An exposed tryptophan stands out on one face of this target, a bacterial peptide ABC transporter substrate-binding protein. Its broad indole ring gives a binder something to lean on, with arginines and nonpolar side chains nearby.

Target sequence: MAVSIPESDWKKFRRLREVALERFCDRTLQEIAKLAADASSGLHQRYLKIYTLMQRRDREMGRAFDDPRRSWALQQLSVMYALGLLEVGELDAFTDKTREVVKFLSTR

Starting binder, a 72-residue helical miniprotein: MSSSPARFLEEYLRSALEDLKANPGDPEARRDAKRLYDFFEALATEYGNPRALAAVRSNSPLFEELRRLIAQ

Folding the sequences together gives this model.
């Protein structure tokens, strides 16, 4: 109960999640394109690198985006922030408690 | 510093434990708890957050109880 986010934060999370997912996919597709074009590696090696990349990115996608529910939106938002998928100011619309927890969990 | 991080993580861990205890046979409550456990492990070990690692250690009894319940 004390961990659950307010309804207003839940609505903002759902909208921001859609944007962040697009950014994640765009970055992943750019990584694939770079690996595919890397002439310093042979064709089979490039294929294996892309396969390995996609396995890792799929785990990250699941952690950040799969099955969004209000009960774990805060942790998903924290993963989005940690992965650099949120732009400056996008956390500003959330309540103070939500922003504090997300920034704390993402501090290095 | 360490008390503040432990307080936030403690709230999370207690919420997950309350959900499991209220709904012991509910697959959704178990999935939520496993997800939370995996998140904190990843935060400490994969993302390299030293405050998260310290907070997990300070909440060890709750963290261990959660692990035990999700294994049932």
């Amino acid at each position: 109960m004390a961990v659950s986010i307010p309804e207003s934060d839940w609505k903002k999370f759902r909208r921001l999640r859609e944007v962040a997912l697009e950014r994640f996919c765009d970055r992943t597709l750019q990584e694939i394109a770079k690996l595919a074009a890397d002439a310093s590696s042979g064709l089979h090696q490039r294929y294996l690198k892309i396969y390995t990349l996609m396995q890792r990115r799929d785990r990250e996608m699941g952690r950040a985006f799969d099955d969004p529910r209000r009960s774990w939106a805060l942790q998903q938002l924290s993963v989005m922030y940690a992965l650099g998928l949120l732009e400056v100011g996008e956390l500003d619309a959330f309540t103070d408690k939500t922003r504090e927890v997300v920034k704390f969990l993402s501090t290095r | 510093m360490s008390s503040s991080p432990a307080r936030f993580l403690e709230e999370y861990l207690r919420s997950a434990l309350e959900d499991l205890k209220a709904n012991p046979g509910d697959p959704e409550a178990r999935r939520d708890a496993k997800r939370l456990y995996d998140f904190f492990e990843a935060l400490a070990t994969e993302y390299g957050n030293p405050r998260a690692l310290a907070a997990v250690r300070s909440n060890s009894p709750l963290f261990e109880e959660l692990r035990r319940l999700i294994a049932q």

All structures and outcomes here were computed by a prediction model, and real binding may differ.

In the starting complex, D32 and R35 of the binder's second helix rested against that tryptophan, W72. From the same helix, E28 and E46 formed salt bridges with the target's R69 and R63, respectively. The binder's first helix lay along the target's V101, F104 and L105. Each round altered the baseline, meaning the best design up to that point.

## Round 1: L43V

Predicted binding was essentially unchanged by L43V, in the second helix. The leucine had sat against the target's L105, which the shorter valine only grazed. Meanwhile, the binder's Y47 met the target's A82 and its A52 met L105, perhaps making up the difference. The baseline stayed.

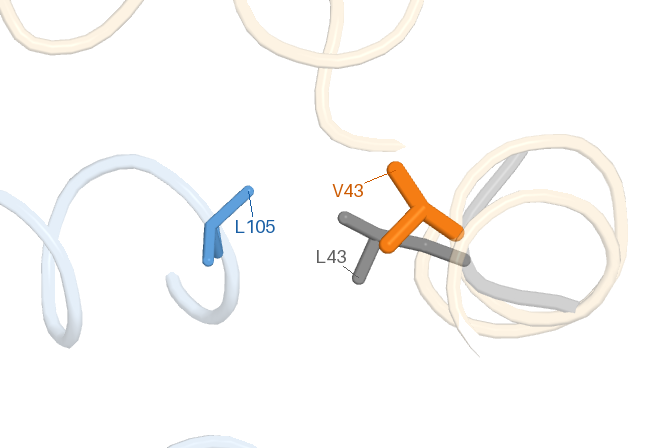
L43V beside the target's L105, with the old side chain in gray, the new one in orange and target residues in blue. Throughout, dashed lines are the polar contacts of just the one model drawn; the text goes by what most predictions agree on, which may be fewer bonds.

## Round 2: L36T and L43V

Pairing L36T with L43V, both in the second helix, was predicted to be neutral. L36 had only brushed the target's Q75, whereas threonine settled against W72. The valine behaved as before. The added contact with the tryptophan brought no evident advantage, and neither change was kept.

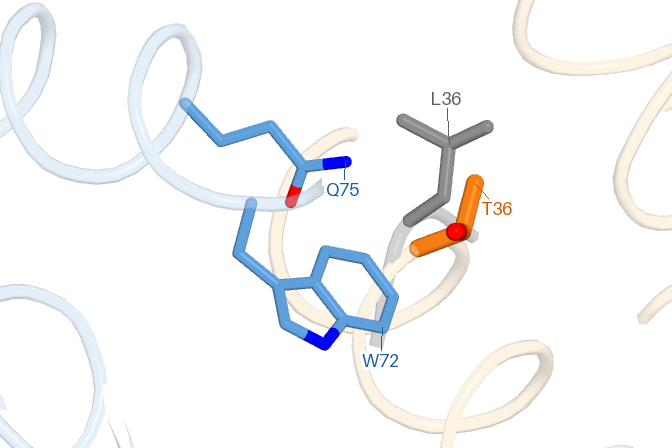
L36T with the target's W72 and Q75.

## Round 3: D32N and R51L

D32N in the second helix and R51L in the third came out level with the baseline in the prediction. Asparagine removed the aspartate's charge and most of its contact with the target's W72. Leucine reached the target's F104, where arginine had found no lasting partner. A loss and a gain may have cancelled, and the baseline stood.

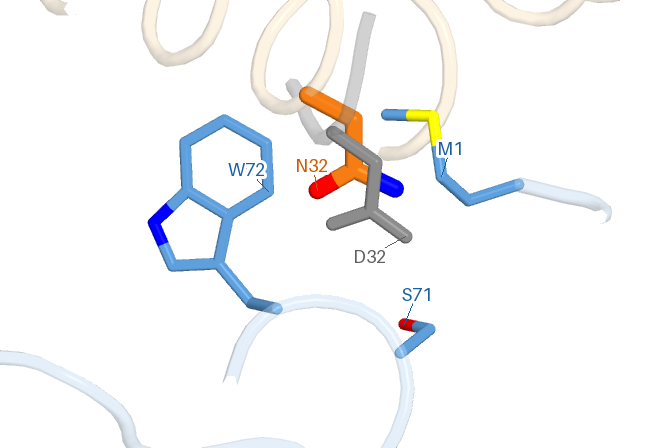
D32N near the target's M1, S71 and W72.

## Round 4: F8N and E11R

Two first-helix changes, F8N and E11R, were predicted to weaken binding and were dropped. F8 had covered the target's V101, while E11 lay at the fringe of A2 and V3. The variant could not be placed reliably on the target. Exchanging an aromatic ring for a small polar amide plausibly cost nonpolar contact, though the charge reversal may also have mattered.

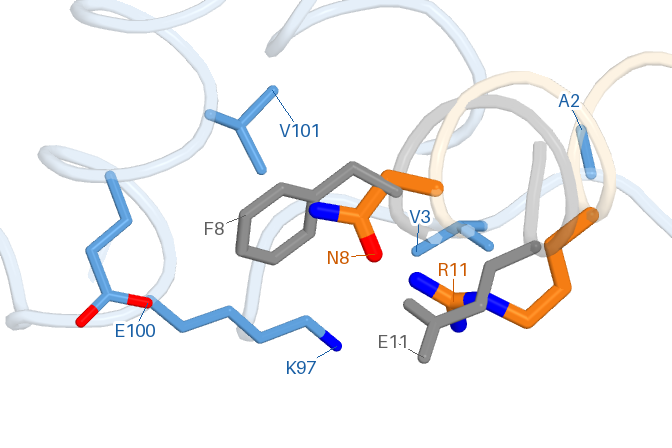
F8N and E11R with the target's A2, V3, K97, E100 and V101.

## Round 5: E28R and D32E

E28R with D32E, early in the second helix, was computed to be unfavorable. E28 had paired with the target's R69, and D32 had touched W72. The model gave no trustworthy arrangement for the new complex. Putting arginine opposite arginine probably turned attraction into repulsion, but the longer acid at 32 was not tested alone. Both were discarded.

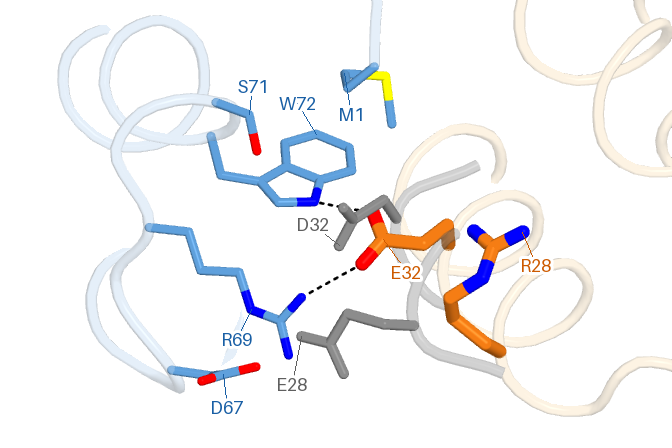
E28R and D32E near the target's D67, R69 and W72.

## Round 6: E46W

On its own, E46W reduced predicted binding and was set aside. This glutamate, late in the second helix, had formed a salt bridge with the target's R63. With tryptophan there, the binder's position became uncertain. A bulky neutral ring seems a poor substitute for a carboxylate facing that arginine.

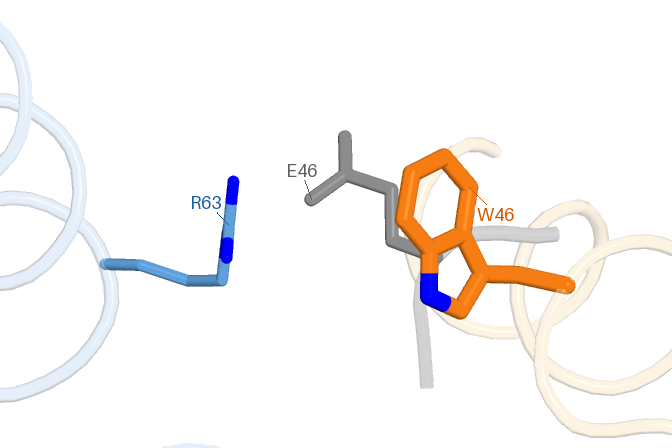
E46W beside the target's R63.

## Round 7: N49S and R51A

N49S, in the loop before the third helix, and R51A, just inside that helix, were together predicted to strengthen binding. N49 had hydrogen-bonded to the backbone of the target's T107. Serine instead bonded to the backbone of F104, while its own backbone bonded to that of L105. A51 touched the F104 ring, which R51 had not steadily engaged.

Farther away, the binder's D38 gained a salt bridge with the target's R63, although its E46 came near the like-charged E60. The smaller side chains may have let the loop nestle against the end of the target helix. The pair entered the baseline.

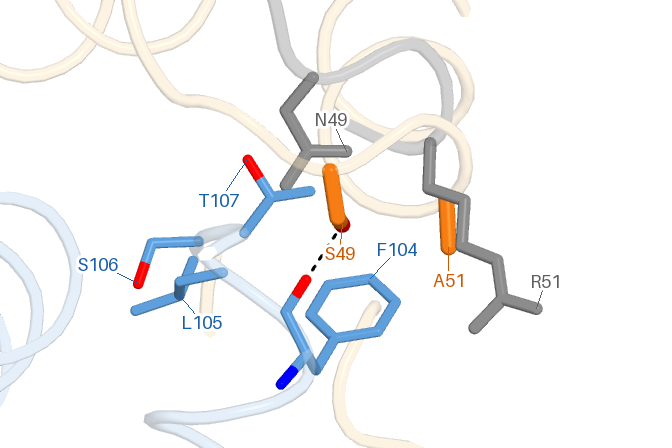
N49S and R51A with the target's F104, L105, S106 and T107.

## Round 8: E11L and S49Y

E11L in the first helix, combined with S49Y in the loop, came out behind in the prediction. Position 11 went from faint contact with the target's V3 to nothing consistent. Tyrosine reached the target's A82, S106 and R108 and hydrogen-bonded to the A82 backbone, but gave up serine's bonds to F104 and L105. The binder's A6 and L9 also left F104, suggesting that the large ring shifted the fit. The baseline was retained.

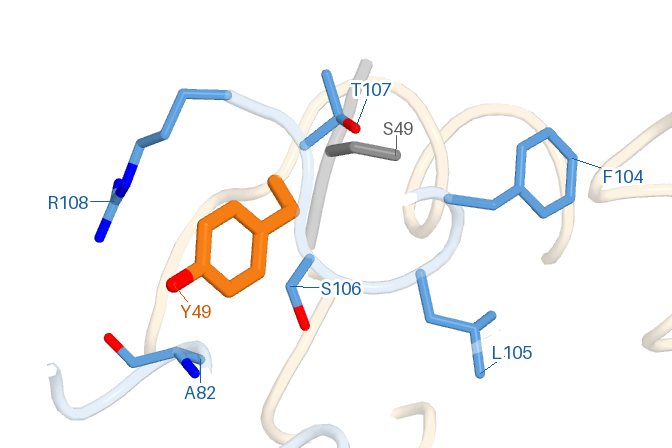
S49Y among the target's A82, F104, L105, S106, T107 and R108.

## Round 9: E11K and L36Q

E11K in the first helix and L36Q in the second were predicted to be strongly deleterious. E11 had skimmed the target's V3, and in this baseline L36 lay against W72. No dependable model of the complex emerged. Glutamine may suit the indole less well than leucine, although polar threonine had been tolerated in round 2. Alternatively, a positive charge at 11 may be unwelcome, as round 4 also allowed. Neither change was carried forward.

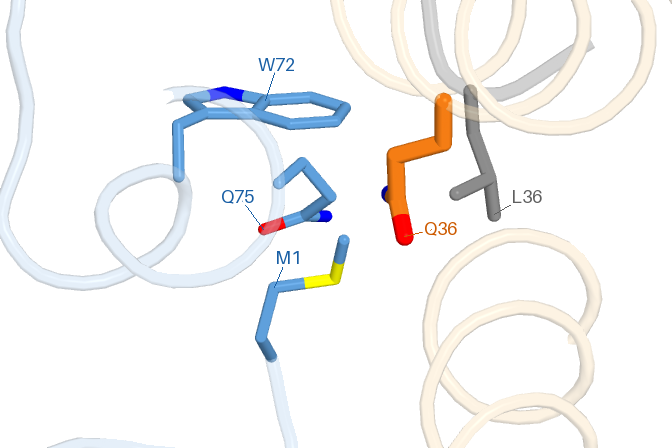
L36Q, laid onto the earlier design's pose, with the target's M1, W72 and Q75.

## Round 10: P5E and L43I

Predicted binding fell with P5E in the first helix and L43I in the second, so both were rejected. Proline had touched the target's E100 and F104. Glutamate kept only F104, possibly repelled by the other acid. Isoleucine, branched closer to the backbone than leucine, scarcely reached the target's L105. The binder's S49 also lost its backbone bond to L105.

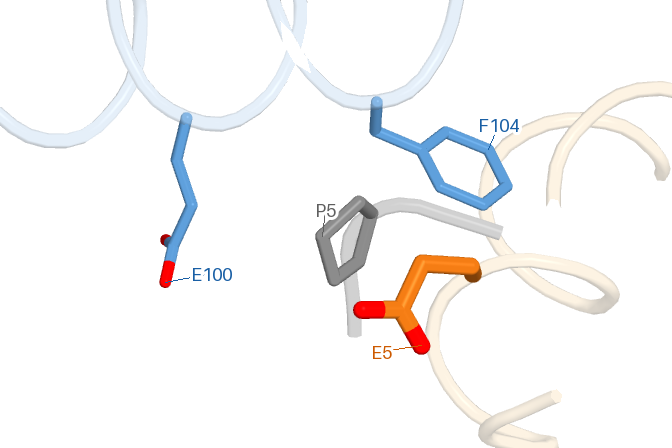
P5E near the target's E100 and F104.

## Round 11: A42Q

The single second-helix change A42Q was computed to be unfavorable and was not adopted. Alanine had rested against the target's R63. Glutamine kept that contact and added a hydrogen bond, but the salt bridge from the binder's D38 to R63 disappeared. The new neutral bond apparently displaced a more valuable charged one.

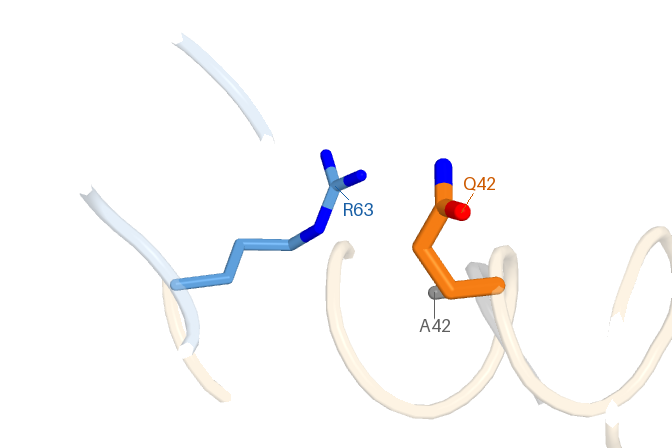
A42Q beside the target's R63.

## Round 12: L9S and L43A

L9S in the first helix and L43A in the second were predicted to weaken binding. Both leucines had lain against the target's L105, and L9 against F104 as well. Their small replacements made only glancing contact. The binder's F8 picked up F104, but that and other adjustments probably could not replace the lost nonpolar surface. The leucines stayed.

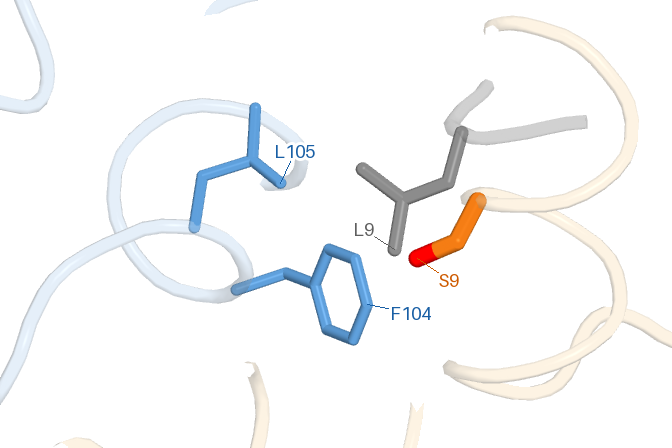
L9S with the target's F104 and L105.

## Round 13: P5G and Y12E

With P5G and Y12E, both in the first helix, predicted binding was greatly improved. Glycine gave up proline's close contact with the target's E100 and F104. Like the tyrosine before it, E12 touched the target's V3 and hydrogen-bonded to Q75, but it also reached A2 and bonded to the V3 backbone. A carboxylate is a good partner for an exposed backbone NH.

The binder's S15 and S4 gained hydrogen bonds to the target's M1 backbone and E100, respectively. Together, the changes may have reseated the helix against the target's N-terminus. Both joined the baseline.

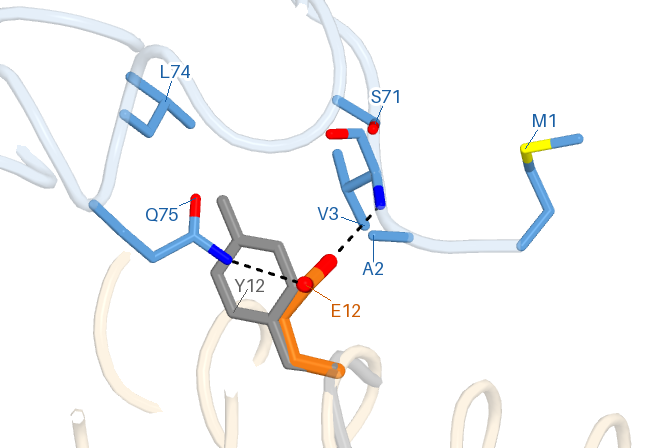
Y12E with the target's M1, A2, V3, S71, L74 and Q75.

## Round 14: S4P and A52L

S4P at the start of the first helix and A52L in the third came out ahead in the prediction, and both were kept. Proline lost serine's hydrogen bond to the target's E100 but stayed in contact, and its rigid ring often suits a helix's first turn. Alanine had touched the target's F104 and L105, whereas leucine concentrated on L105.

The binder's L9 drew away from those two residues, while its F39 gained contact with the target's R63 and W72. The benefit may have come from this wider resettling.

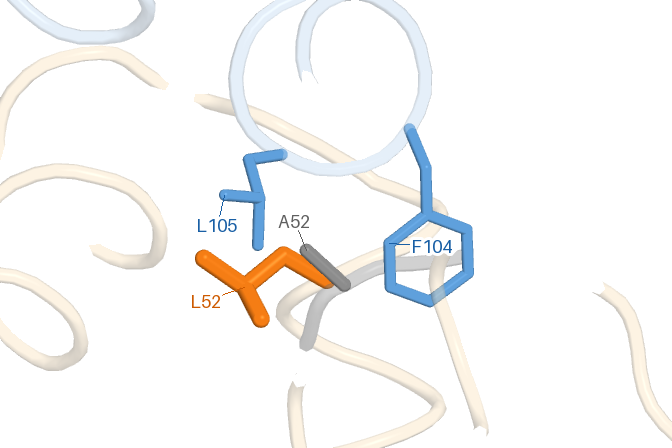
A52L beside the target's F104 and L105.

## Round 15: E12Q and E46D

E12Q in the first helix and E46D in the second were computed to be highly unfavorable, conservative as they looked. Glutamine kept the hydrogen bond to the target's Q75 but lacked the charge, and touched V3 instead of A2. Aspartate kept its charge yet, being shorter, lost the salt bridge to the target's R63. The binder's F39 also came off W72. Both charge and reach may matter, though this pair could not separate them. The glutamates remained.

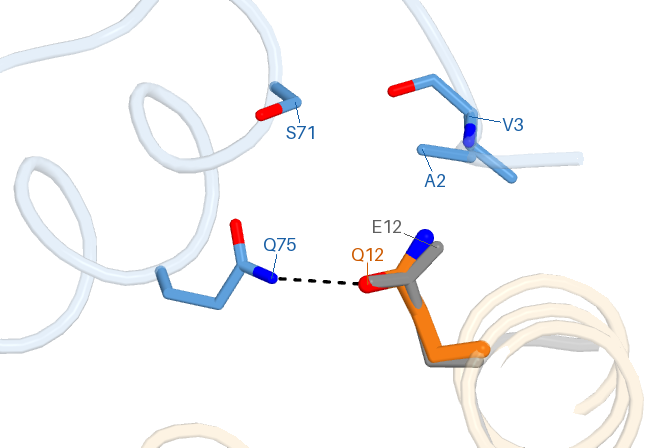
E12Q with the target's A2, V3, S71 and Q75.

## Round 16: L9V

L9V, in the first helix, was predicted to be beneficial and was kept. By now the leucine had no consistent contact with the target, and valine only lightly touched F104 and L105. A compact nonpolar side chain may fit the shifted helix better, but such faint contacts do not explain the gain.

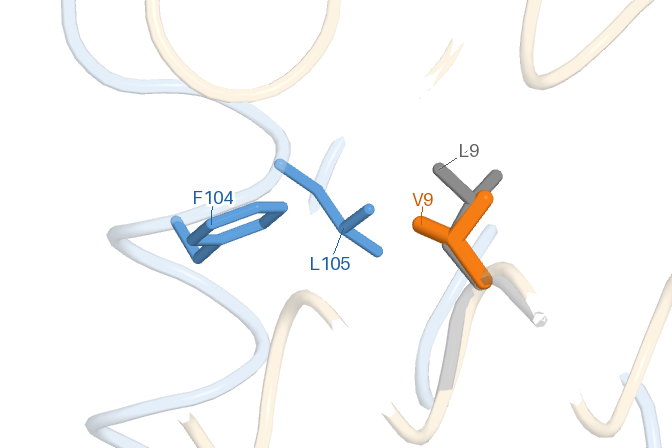
L9V near the target's F104 and L105.

## What the predictions favor

The best design overall carried S4P, P5G, L9V, Y12E, N49S, R51A and A52L. It was confidently placed on the target, with predicted binding far ahead of the start.

Final binder: MSSPGARFVEEELRSALEDLKANPGDPEARRDAKRLYDFFEALATEYGSPALLAAVRSNSPLFEELRRLIAQ

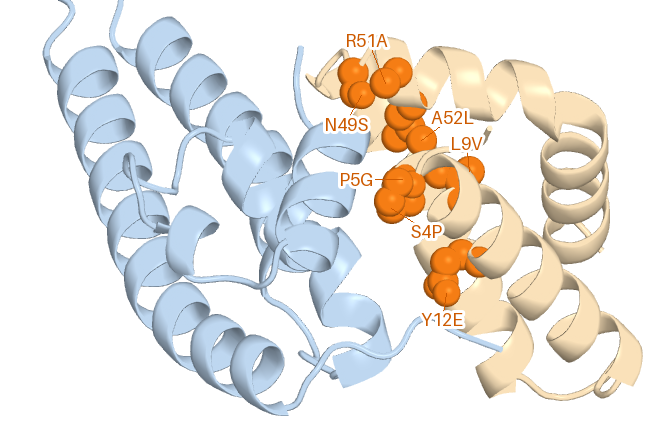
The final complex, with the target in pale blue, the binder in pale orange and side chains that differ from the start as orange spheres.

The predictions favor acids facing the target's arginines: binder positions 28 and 32 toward R69, and 38 and 46 toward R63, with glutamate's reach at 46 and a small alanine at 42. They also favor glutamate at binder position 12, bonding to the target's V3 backbone and Q75.

Between these polar anchors, the modelled interface relies on nonpolar contact. The binder's F8 covers the target's V3, L74, V101 and L105, its L36 and F39 meet W72, and its L43 and L52 lie against V79 and L105, respectively. Small side chains at binder positions 49 and 51 suit the helix end around the target's F104.

The changes to avoid, mostly inferred from paired edits, are reversing or shortening the key acids, adding bulk at 42, 46 or 49, and putting small polar residues at 8 or 9.